Researcher: The target is a copper-binding protein from Alphaproteobacteria: MTEPKRKSRMMRKFMMAAAISAFSTVALAQTAPVDGQITKIDQAQGKITLKHGPIKNLDMDGMTMVFAVAEPAMLKAVKVGDKVKFEADRVNGRLTVTMIAKAN

The starting binder is a nanobody, numbered sequentially rather than by an antibody scheme: QLQLVESGGGLVQAGGSMRLSCAASRNVGLDILGWHRQAPGKQRELVAKISDLGTKYADSVKGRFTISRDNTKNTVYLQMNSLKVEDTAVYYCAAISLSEPDEYWGQGTQVTVSS

This is the structural model for those sequences.
């Protein structure tokens, strides 16, 4: 006589509900591209300075400030003075550019 | 590189008032300073912020809460009036330096509004 099937079934149902909730919260991380202009690049430290418009998902007004970049390769495709569209979010306690592309 | 310490939280009856303080370990006159809160089971949300360009408030607290700062004391305040049970949360002080990508956070102070 084994009781593990009943416990396993209950634990699996409980775990499935939790997993569904976790995925739903990820969908709330909507970001929209923001206009910006690059004023400085620091490739050695993986930082970029942007004069940017409002960033709604960070509750941030337009300003000039320093961001980390999610991947160093992002800095290779741009230069100081470029107008860009970018997205930013909080990554490990740092304000981080997660997407960047040149605009005209 | 910046430490923030909140104080002034506690238990208060609905309709009451409370003032939170956040002491900074350095001059923060050029930083963007703010108060955030996290209610049980909810995501952390901005409550108020202050910078050289002015102040901004969440819609849910406009007219009831006032953010201010004293740069000579390196301190930011949140005056909370007409408190509601829905204001119950842990309140966090936060700062953003324009020259570094790091966000700085305090440890939080509990505000509990009872009916």
């Amino acid at each position: 006589m084994t009781e593990p099937k009943r416990k396993s079934r209950m634990m699996r149902k409980f775990m499935m509900a939790a997993a569904i909730s976790a995925f739903s919260t990820v969908a709330l991380a909507q970001t929209a591209p923001v206009d910006g202009q690059i004023t400085k690049i620091d490739q050695a430290q993986g930082k970029i300075t942007l004069k940017h418009g409002p960033i709604k998902n960070l509750d941030m007004d337009g300003m000039t400030m320093v961001f980390a970049v999610a991947e160093p390769a992002m800095l290779k495709a741009v230069k100081v003075g470029d107008k860009v569209k970018f997205e930013a979010d909080r990554v490990n306690g740092r304000l981080t550019v997660t997407m960047i592309a040149k605009a005209n | 590189q910046l430490q923030l310490v909140e104080s002034g939280g506690g238990l208060v009856q609905a309709g009451g008032s409370m003032r939170l303080s956040c002491a900074a370990s350095r001059n923060v006159g050029l930083d963007i300073l703010g108060w955030h809160r996290q209610a049980p089971g909810k995501q952390r949300e901005l409550v108020a912020k202050i910078s050289d360009l002015g102040t901004k408030y969440a819609d849910s607290v406009k007219g009831r809460f006032t953010i201010s700062r004293d740069n000579t004391k390196n301190t930011v305040y949140l005056q909370m009036n007409s408190l509601k049970v829905e204001d119950t949360a842990v309140y966090y002080c936060a700062a953003i330096s324009l020259s570094e990508p790091d966000e700085y956070w305090g440890q939080g102070t509990q505000v509990t509004v009872s009916s």

Where does it sit?

Modeller: On strands and loops where the target's Met63, Met65, Val66, Phe67 and Leu95 offer hydrophobic surface, alongside charged Lys47, Asp61, Arg90 and Arg94. The binder's CDR3 loop makes most of the contacts. All structures and binding effects here are computed rather than measured, and may be mistaken.

Researcher: Could Glu100→Gly, in the binder's CDR3, boost binding?

Modeller: No, predicted binding falls sharply. Glu100 forms a salt bridge with target Lys47. Glycine removes that charge and adds flexibility, and no reliable pose emerges.

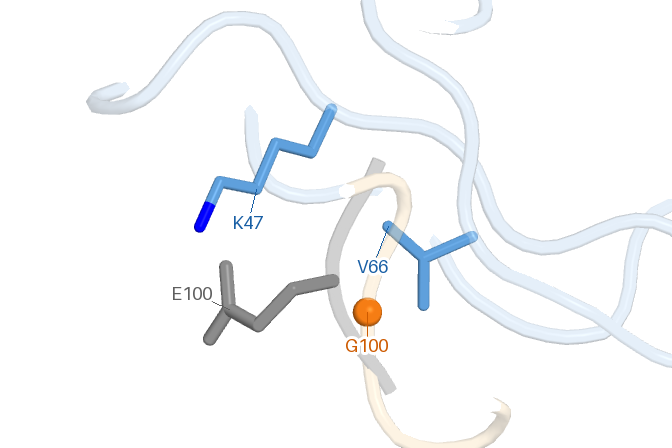
Glu100→Gly overlaid on the earlier pose near target Lys47 and Val66, with the old residue gray, the new orange and the target's blue. Throughout, dashed lines are the polar contacts of just the one model drawn; only those that persist from model to model count as bonds in the text.

Researcher: What does Pro101→His, next door, do to affinity?

Modeller: It lowers predicted affinity greatly. Pro101 nestles against target Lys47, Val66, Phe67 and Ala68, with a backbone hydrogen bond to Leu95. With histidine, the binder's placement becomes uncertain.

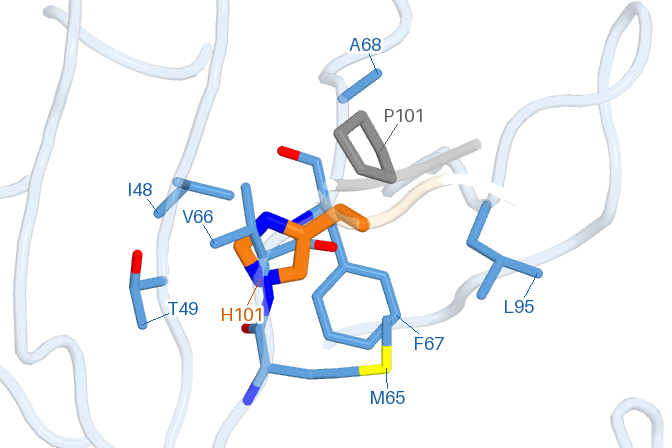
Pro101→His overlaid on the earlier pose near target Val66, Phe67, Ala68 and Leu95.

Researcher: How does Asp102→His compare with the incumbent, the best design so far?

Modeller: It falls short in predicted affinity. This CDR3 position trades a salt bridge with target Arg94 for a hydrogen bond to the target's Gly93 backbone, apparently a poor exchange.

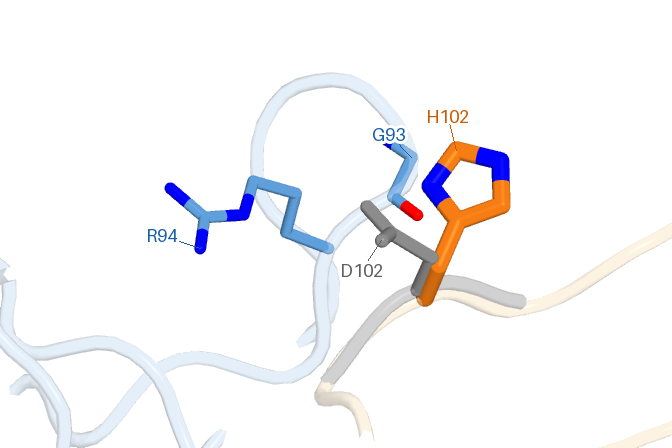
Asp102→His beside target Gly93 and Arg94.

Researcher: Would Ile96→His, also in CDR3, be worth keeping?

Modeller: Yes, predicted binding improves, and His96 joins the incumbent. Both side chains rest against target Met65 and Leu95, so the contacts alone don't explain the gain. The flat ring may fit that surface better.

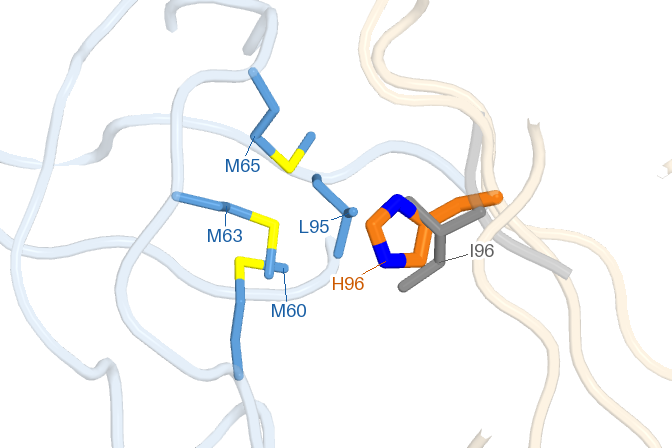
Ile96→His beside target Met60, Met63, Met65 and Leu95.

Researcher: Would neighbouring Ser97→Leu make it bind any differently?

Modeller: Yes, far more weakly, by prediction. Ser97 only grazes target Met65, yet leucine leaves no dependable pose. So slight a contact hardly explains this; the loop's shape may be disturbed.

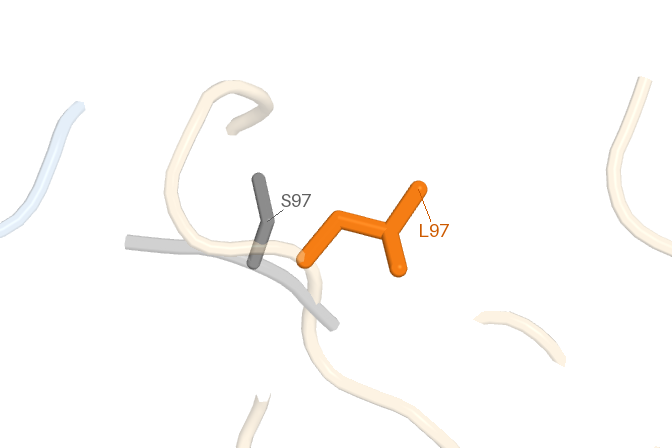
Ser97→Leu overlaid on the earlier pose, with no target residue close enough to draw.

Researcher: Could Glu100→Ser strengthen binding?

Modeller: No, it is expected to weaken it greatly, and the pose is uncertain. Serine is polar but short and neutral, so it cannot replace the salt bridge to target Lys47.

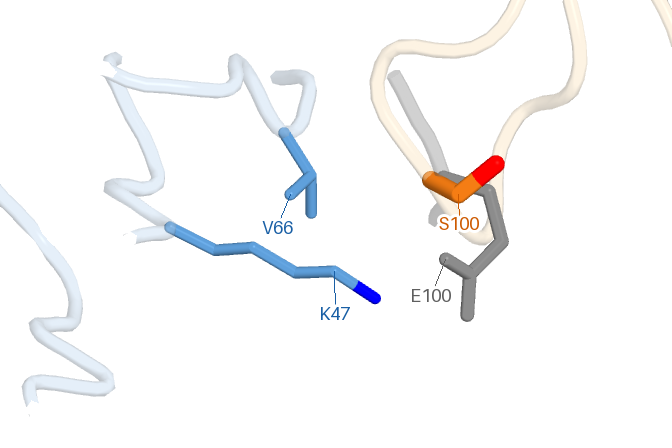
Glu100→Ser overlaid on the earlier pose near target Lys47 and Val66.

Researcher: What does Ser97→Asn do to affinity?

Modeller: It raises predicted affinity, so the incumbent now carries His96 and Asn97. Serine's light touch on target Met65 gives way to no lasting contact, leaving the gain unexplained. Given leucine's result, a polar residue here may support the loop's shape.

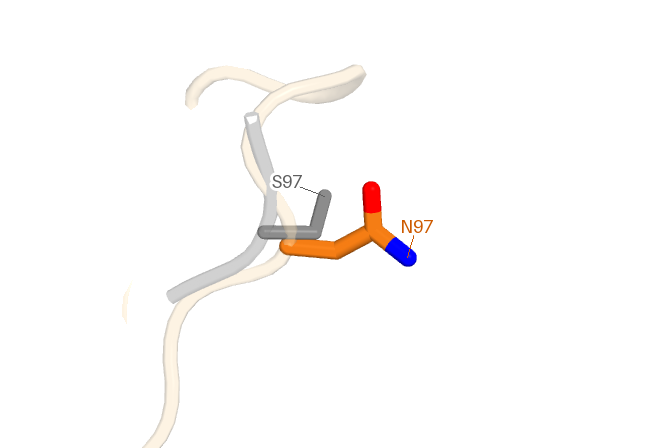
Ser97→Asn, with no target residue close enough to draw.

Researcher: How does Pro101→Thr compare with this incumbent?

Modeller: It falls far short in predicted binding, with no trustworthy placement. Proline now lies against target Arg94 as well as its earlier partners. Threonine is similar in size, which suggests that the ring's shape and rigidity matter.

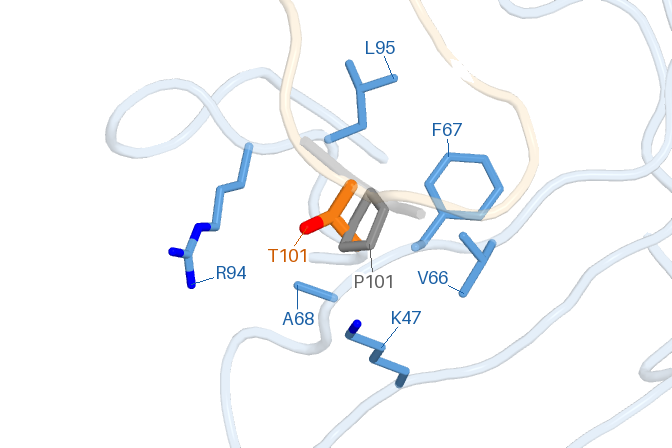
Pro101→Thr among target Lys47, Val66, Phe67, Ala68, Arg94 and Leu95.

Researcher: Would Glu100→Tyr be worth adopting?

Modeller: No, modelled binding declines steeply and the pose is unresolved. Tyrosine offers length but no negative charge for target Lys47, so bulk seems no substitute for the salt bridge.

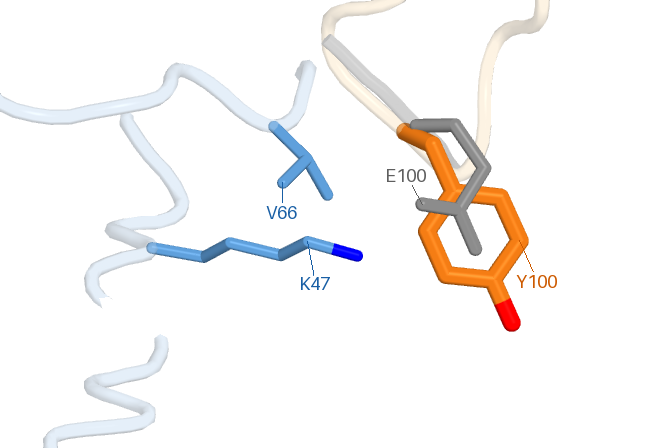
Glu100→Tyr overlaid on the earlier pose near target Lys47 and Val66.

Researcher: Would His96→Val change how tightly it binds?

Modeller: Yes, it is predicted to bind much more weakly. Histidine sits against target Met65 and Leu95, whereas valine only brushes them, and the binder shifts. Valine is probably too short, since the larger isoleucine also reaches both.

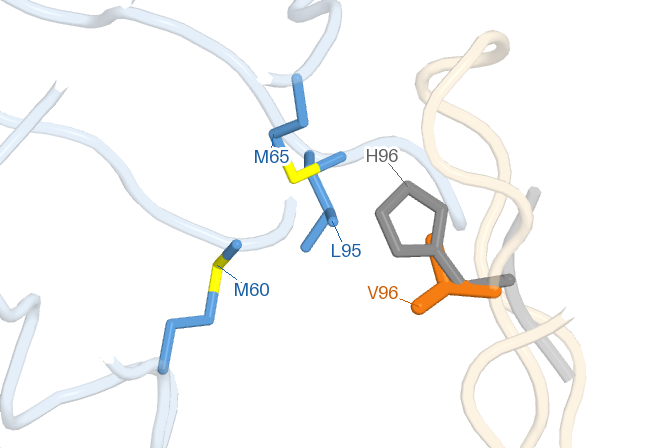
His96→Val beside target Met60, Met65 and Leu95.

Researcher: Could Glu103→Asp, further along CDR3, boost binding?

Modeller: No, predicted binding drops sharply. Glu103 lies against target Arg90 and Leu95, forms a salt bridge with that arginine and shares a backbone hydrogen bond with target Gly93. Aspartate keeps the charge but is one carbon shorter and yields no reliable pose, so reach appears important.

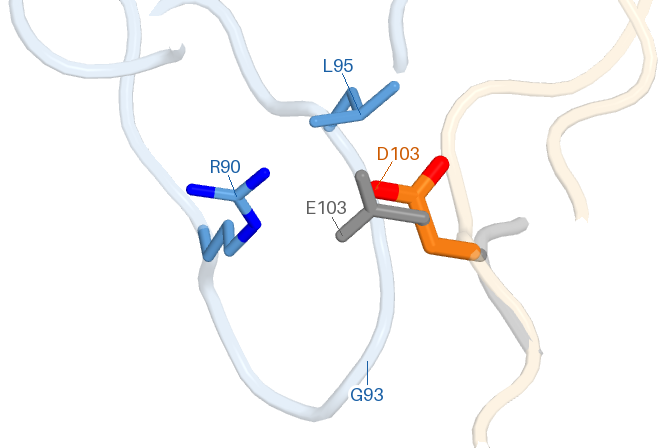
Glu103→Asp overlaid on the earlier pose near target Arg90, Gly93 and Leu95.

Researcher: What does Pro101→Arg do to affinity?

Modeller: It lowers computed affinity greatly, leaving the placement unclear. A long, positive side chain probably fits poorly where compact proline sits, beside the target's positive Lys47 and Arg94.

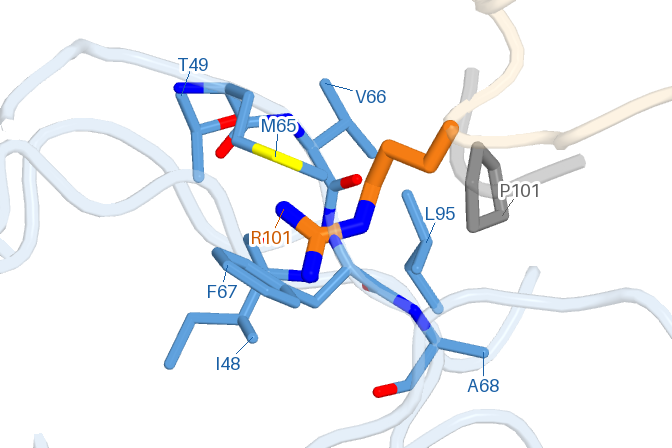
Pro101→Arg overlaid on the earlier pose near target Val66, Phe67, Ala68 and Leu95.

Researcher: How does Glu100→Ser compare now that the incumbent has Asn97?

Modeller: It again falls far short in predicted affinity, without a settled pose. Asn97 apparently cannot compensate for losing the salt bridge to target Lys47.

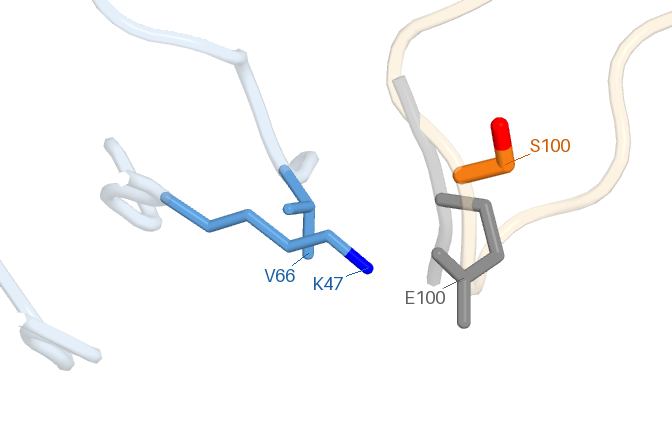
Glu100→Ser overlaid on the earlier pose beside target Lys47 and Val66.

Researcher: Would His96→Gly be worth keeping?

Modeller: No, predicted binding declines heavily, and no dependable pose remains. Glycine has no side chain to cover target Met65 and Leu95, which fits the size requirement suggested by valine.

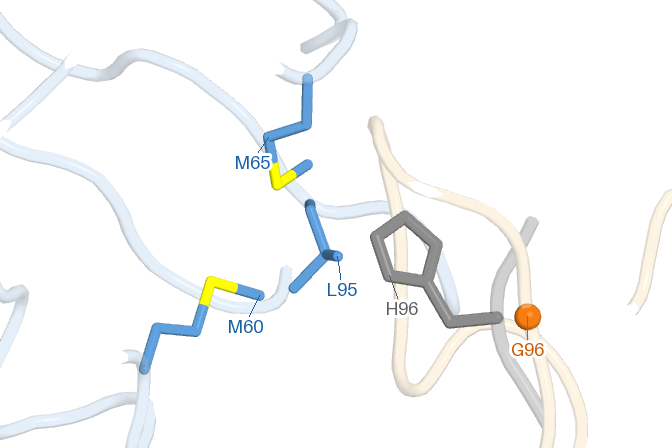
His96→Gly overlaid on the earlier pose near target Met60, Met65 and Leu95.

Researcher: Would Glu103→Phe bind any differently from the incumbent?

Modeller: Yes, more weakly in the prediction. Phenylalanine preserves the packing against target Arg90 and Leu95 and the backbone bond to Gly93, but loses the salt bridge. That seems to outweigh any relief from binder Arg44 no longer lying near the like-charged target Arg90. The setback is smaller than with aspartate, suggesting that reach counts for more than charge alone.

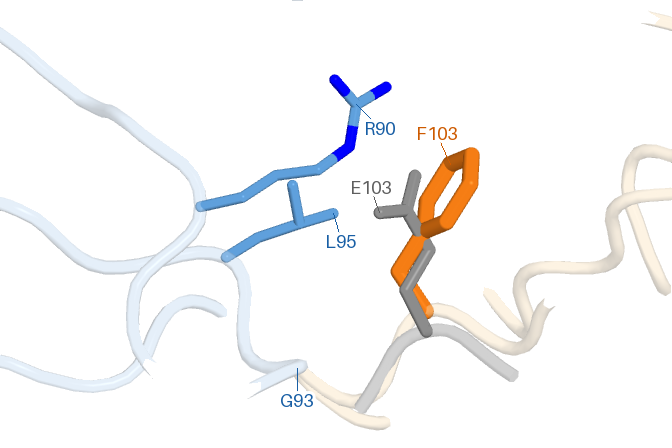
Glu103→Phe beside target Arg90, Gly93 and Leu95.

Researcher: Could Leu98→Phe, in CDR3, improve binding?

Modeller: No, it is expected to reduce it greatly. The backbone hydrogen bond with target Val66 survives, but the side chain moves from target Met65 to Met63. Losing Met65 may be the cost.

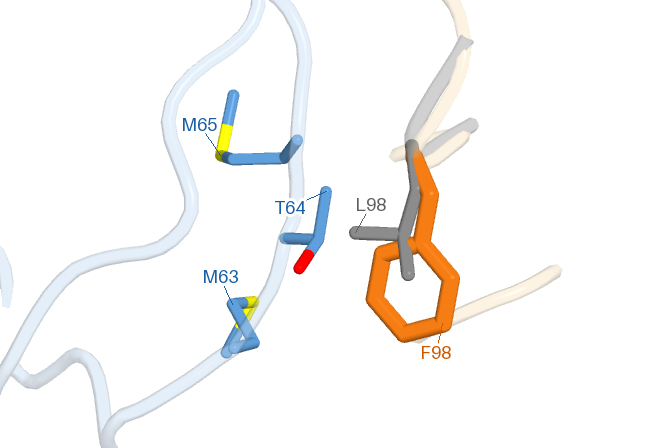
Leu98→Phe beside target Met63, Thr64 and Met65.

Researcher: What does Leu98→Pro do to affinity?

Modeller: It raises predicted affinity greatly, and this step adds Pro98 to the incumbent. Proline keeps leucine's contact with target Met65 and the backbone bond with Val66, while also reaching Met63. Covering both methionines probably helps, and the ring may stiffen the loop in its bound shape.

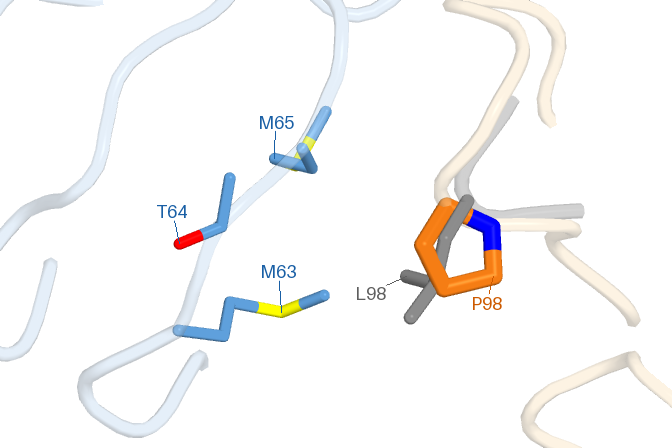
Leu98→Pro beside target Met63, Thr64 and Met65.

Researcher: How does Pro101→Asp compare with that incumbent?

Modeller: It falls far short in predicted binding. Proline's contacts around target Val66 and Phe67 vanish as the binder adopts a different pose. There, aspartate pairs with target Lys85 but sits near the like charge of target Asp35.

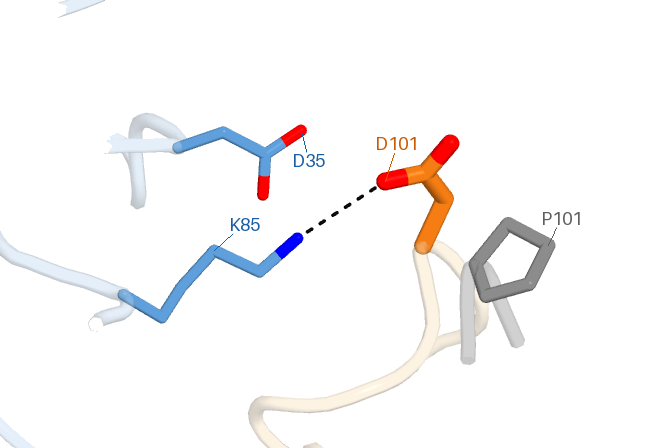
Pro101→Asp near target Asp35 and Lys85, with the old binder overlaid on the new pose.

Researcher: Would Lys49→Arg, in CDR2, be worth adopting?

Modeller: Not especially; predicted binding barely changes, so Lys49 stays. Both form a salt bridge with target Asp61. Arginine adds a hydrogen bond to the backbone of target Asp59, without evident benefit.

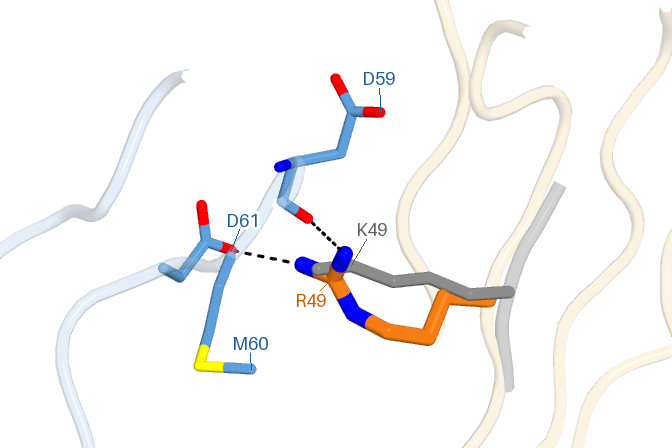
Lys49→Arg beside target Asp59, Met60 and Asp61.

Researcher: Which design is best overall?

Modeller: The one carrying the mutations Ile96→His, Ser97→Asn and Leu98→Pro, predicted to bind far better than the start, with a confidently modelled interface: QLQLVESGGGLVQAGGSMRLSCAASRNVGLDILGWHRQAPGKQRELVAKISDLGTKYADSVKGRFTISRDNTKNTVYLQMNSLKVEDTAVYYCAAHNPSEPDEYWGQGTQVTVSS

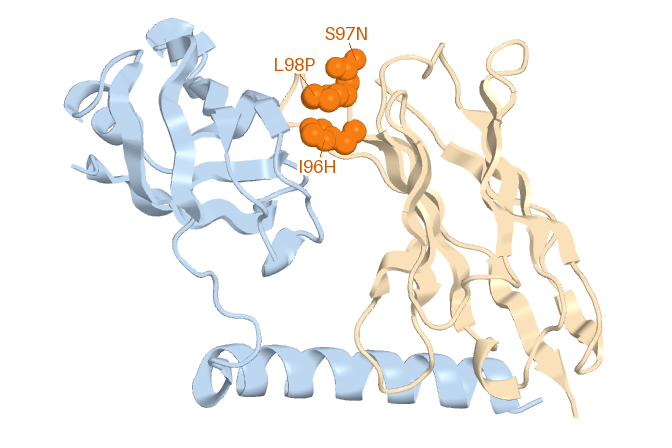
The final complex, with the target pale blue, the binder pale orange and side chains that differ from the start as orange spheres.

Researcher: What does this target want from a binder?

Modeller: The predictions favor a CDR3 that covers the hydrophobic surface while making backbone hydrogen bonds with target Val66, Gly93 and Leu95. Binder position 96 needs enough size to reach target Met65 and Leu95, with histidine the best tried. Proline suits 98, spanning target Met63 and Met65, and 101, where every replacement tried fares far worse. At 97, polar asparagine is preferred despite having no steady partner.

They also favor complementary charges: binder Glu100, Asp102 and Glu103 facing target Lys47, Arg94 and Arg90 respectively, and lysine or arginine at binder position 49 facing target Asp61. In the binder, they argue against removing those acids, shortening 96 or 103, replacing Pro101, or placing leucine at 97 or phenylalanine at 98.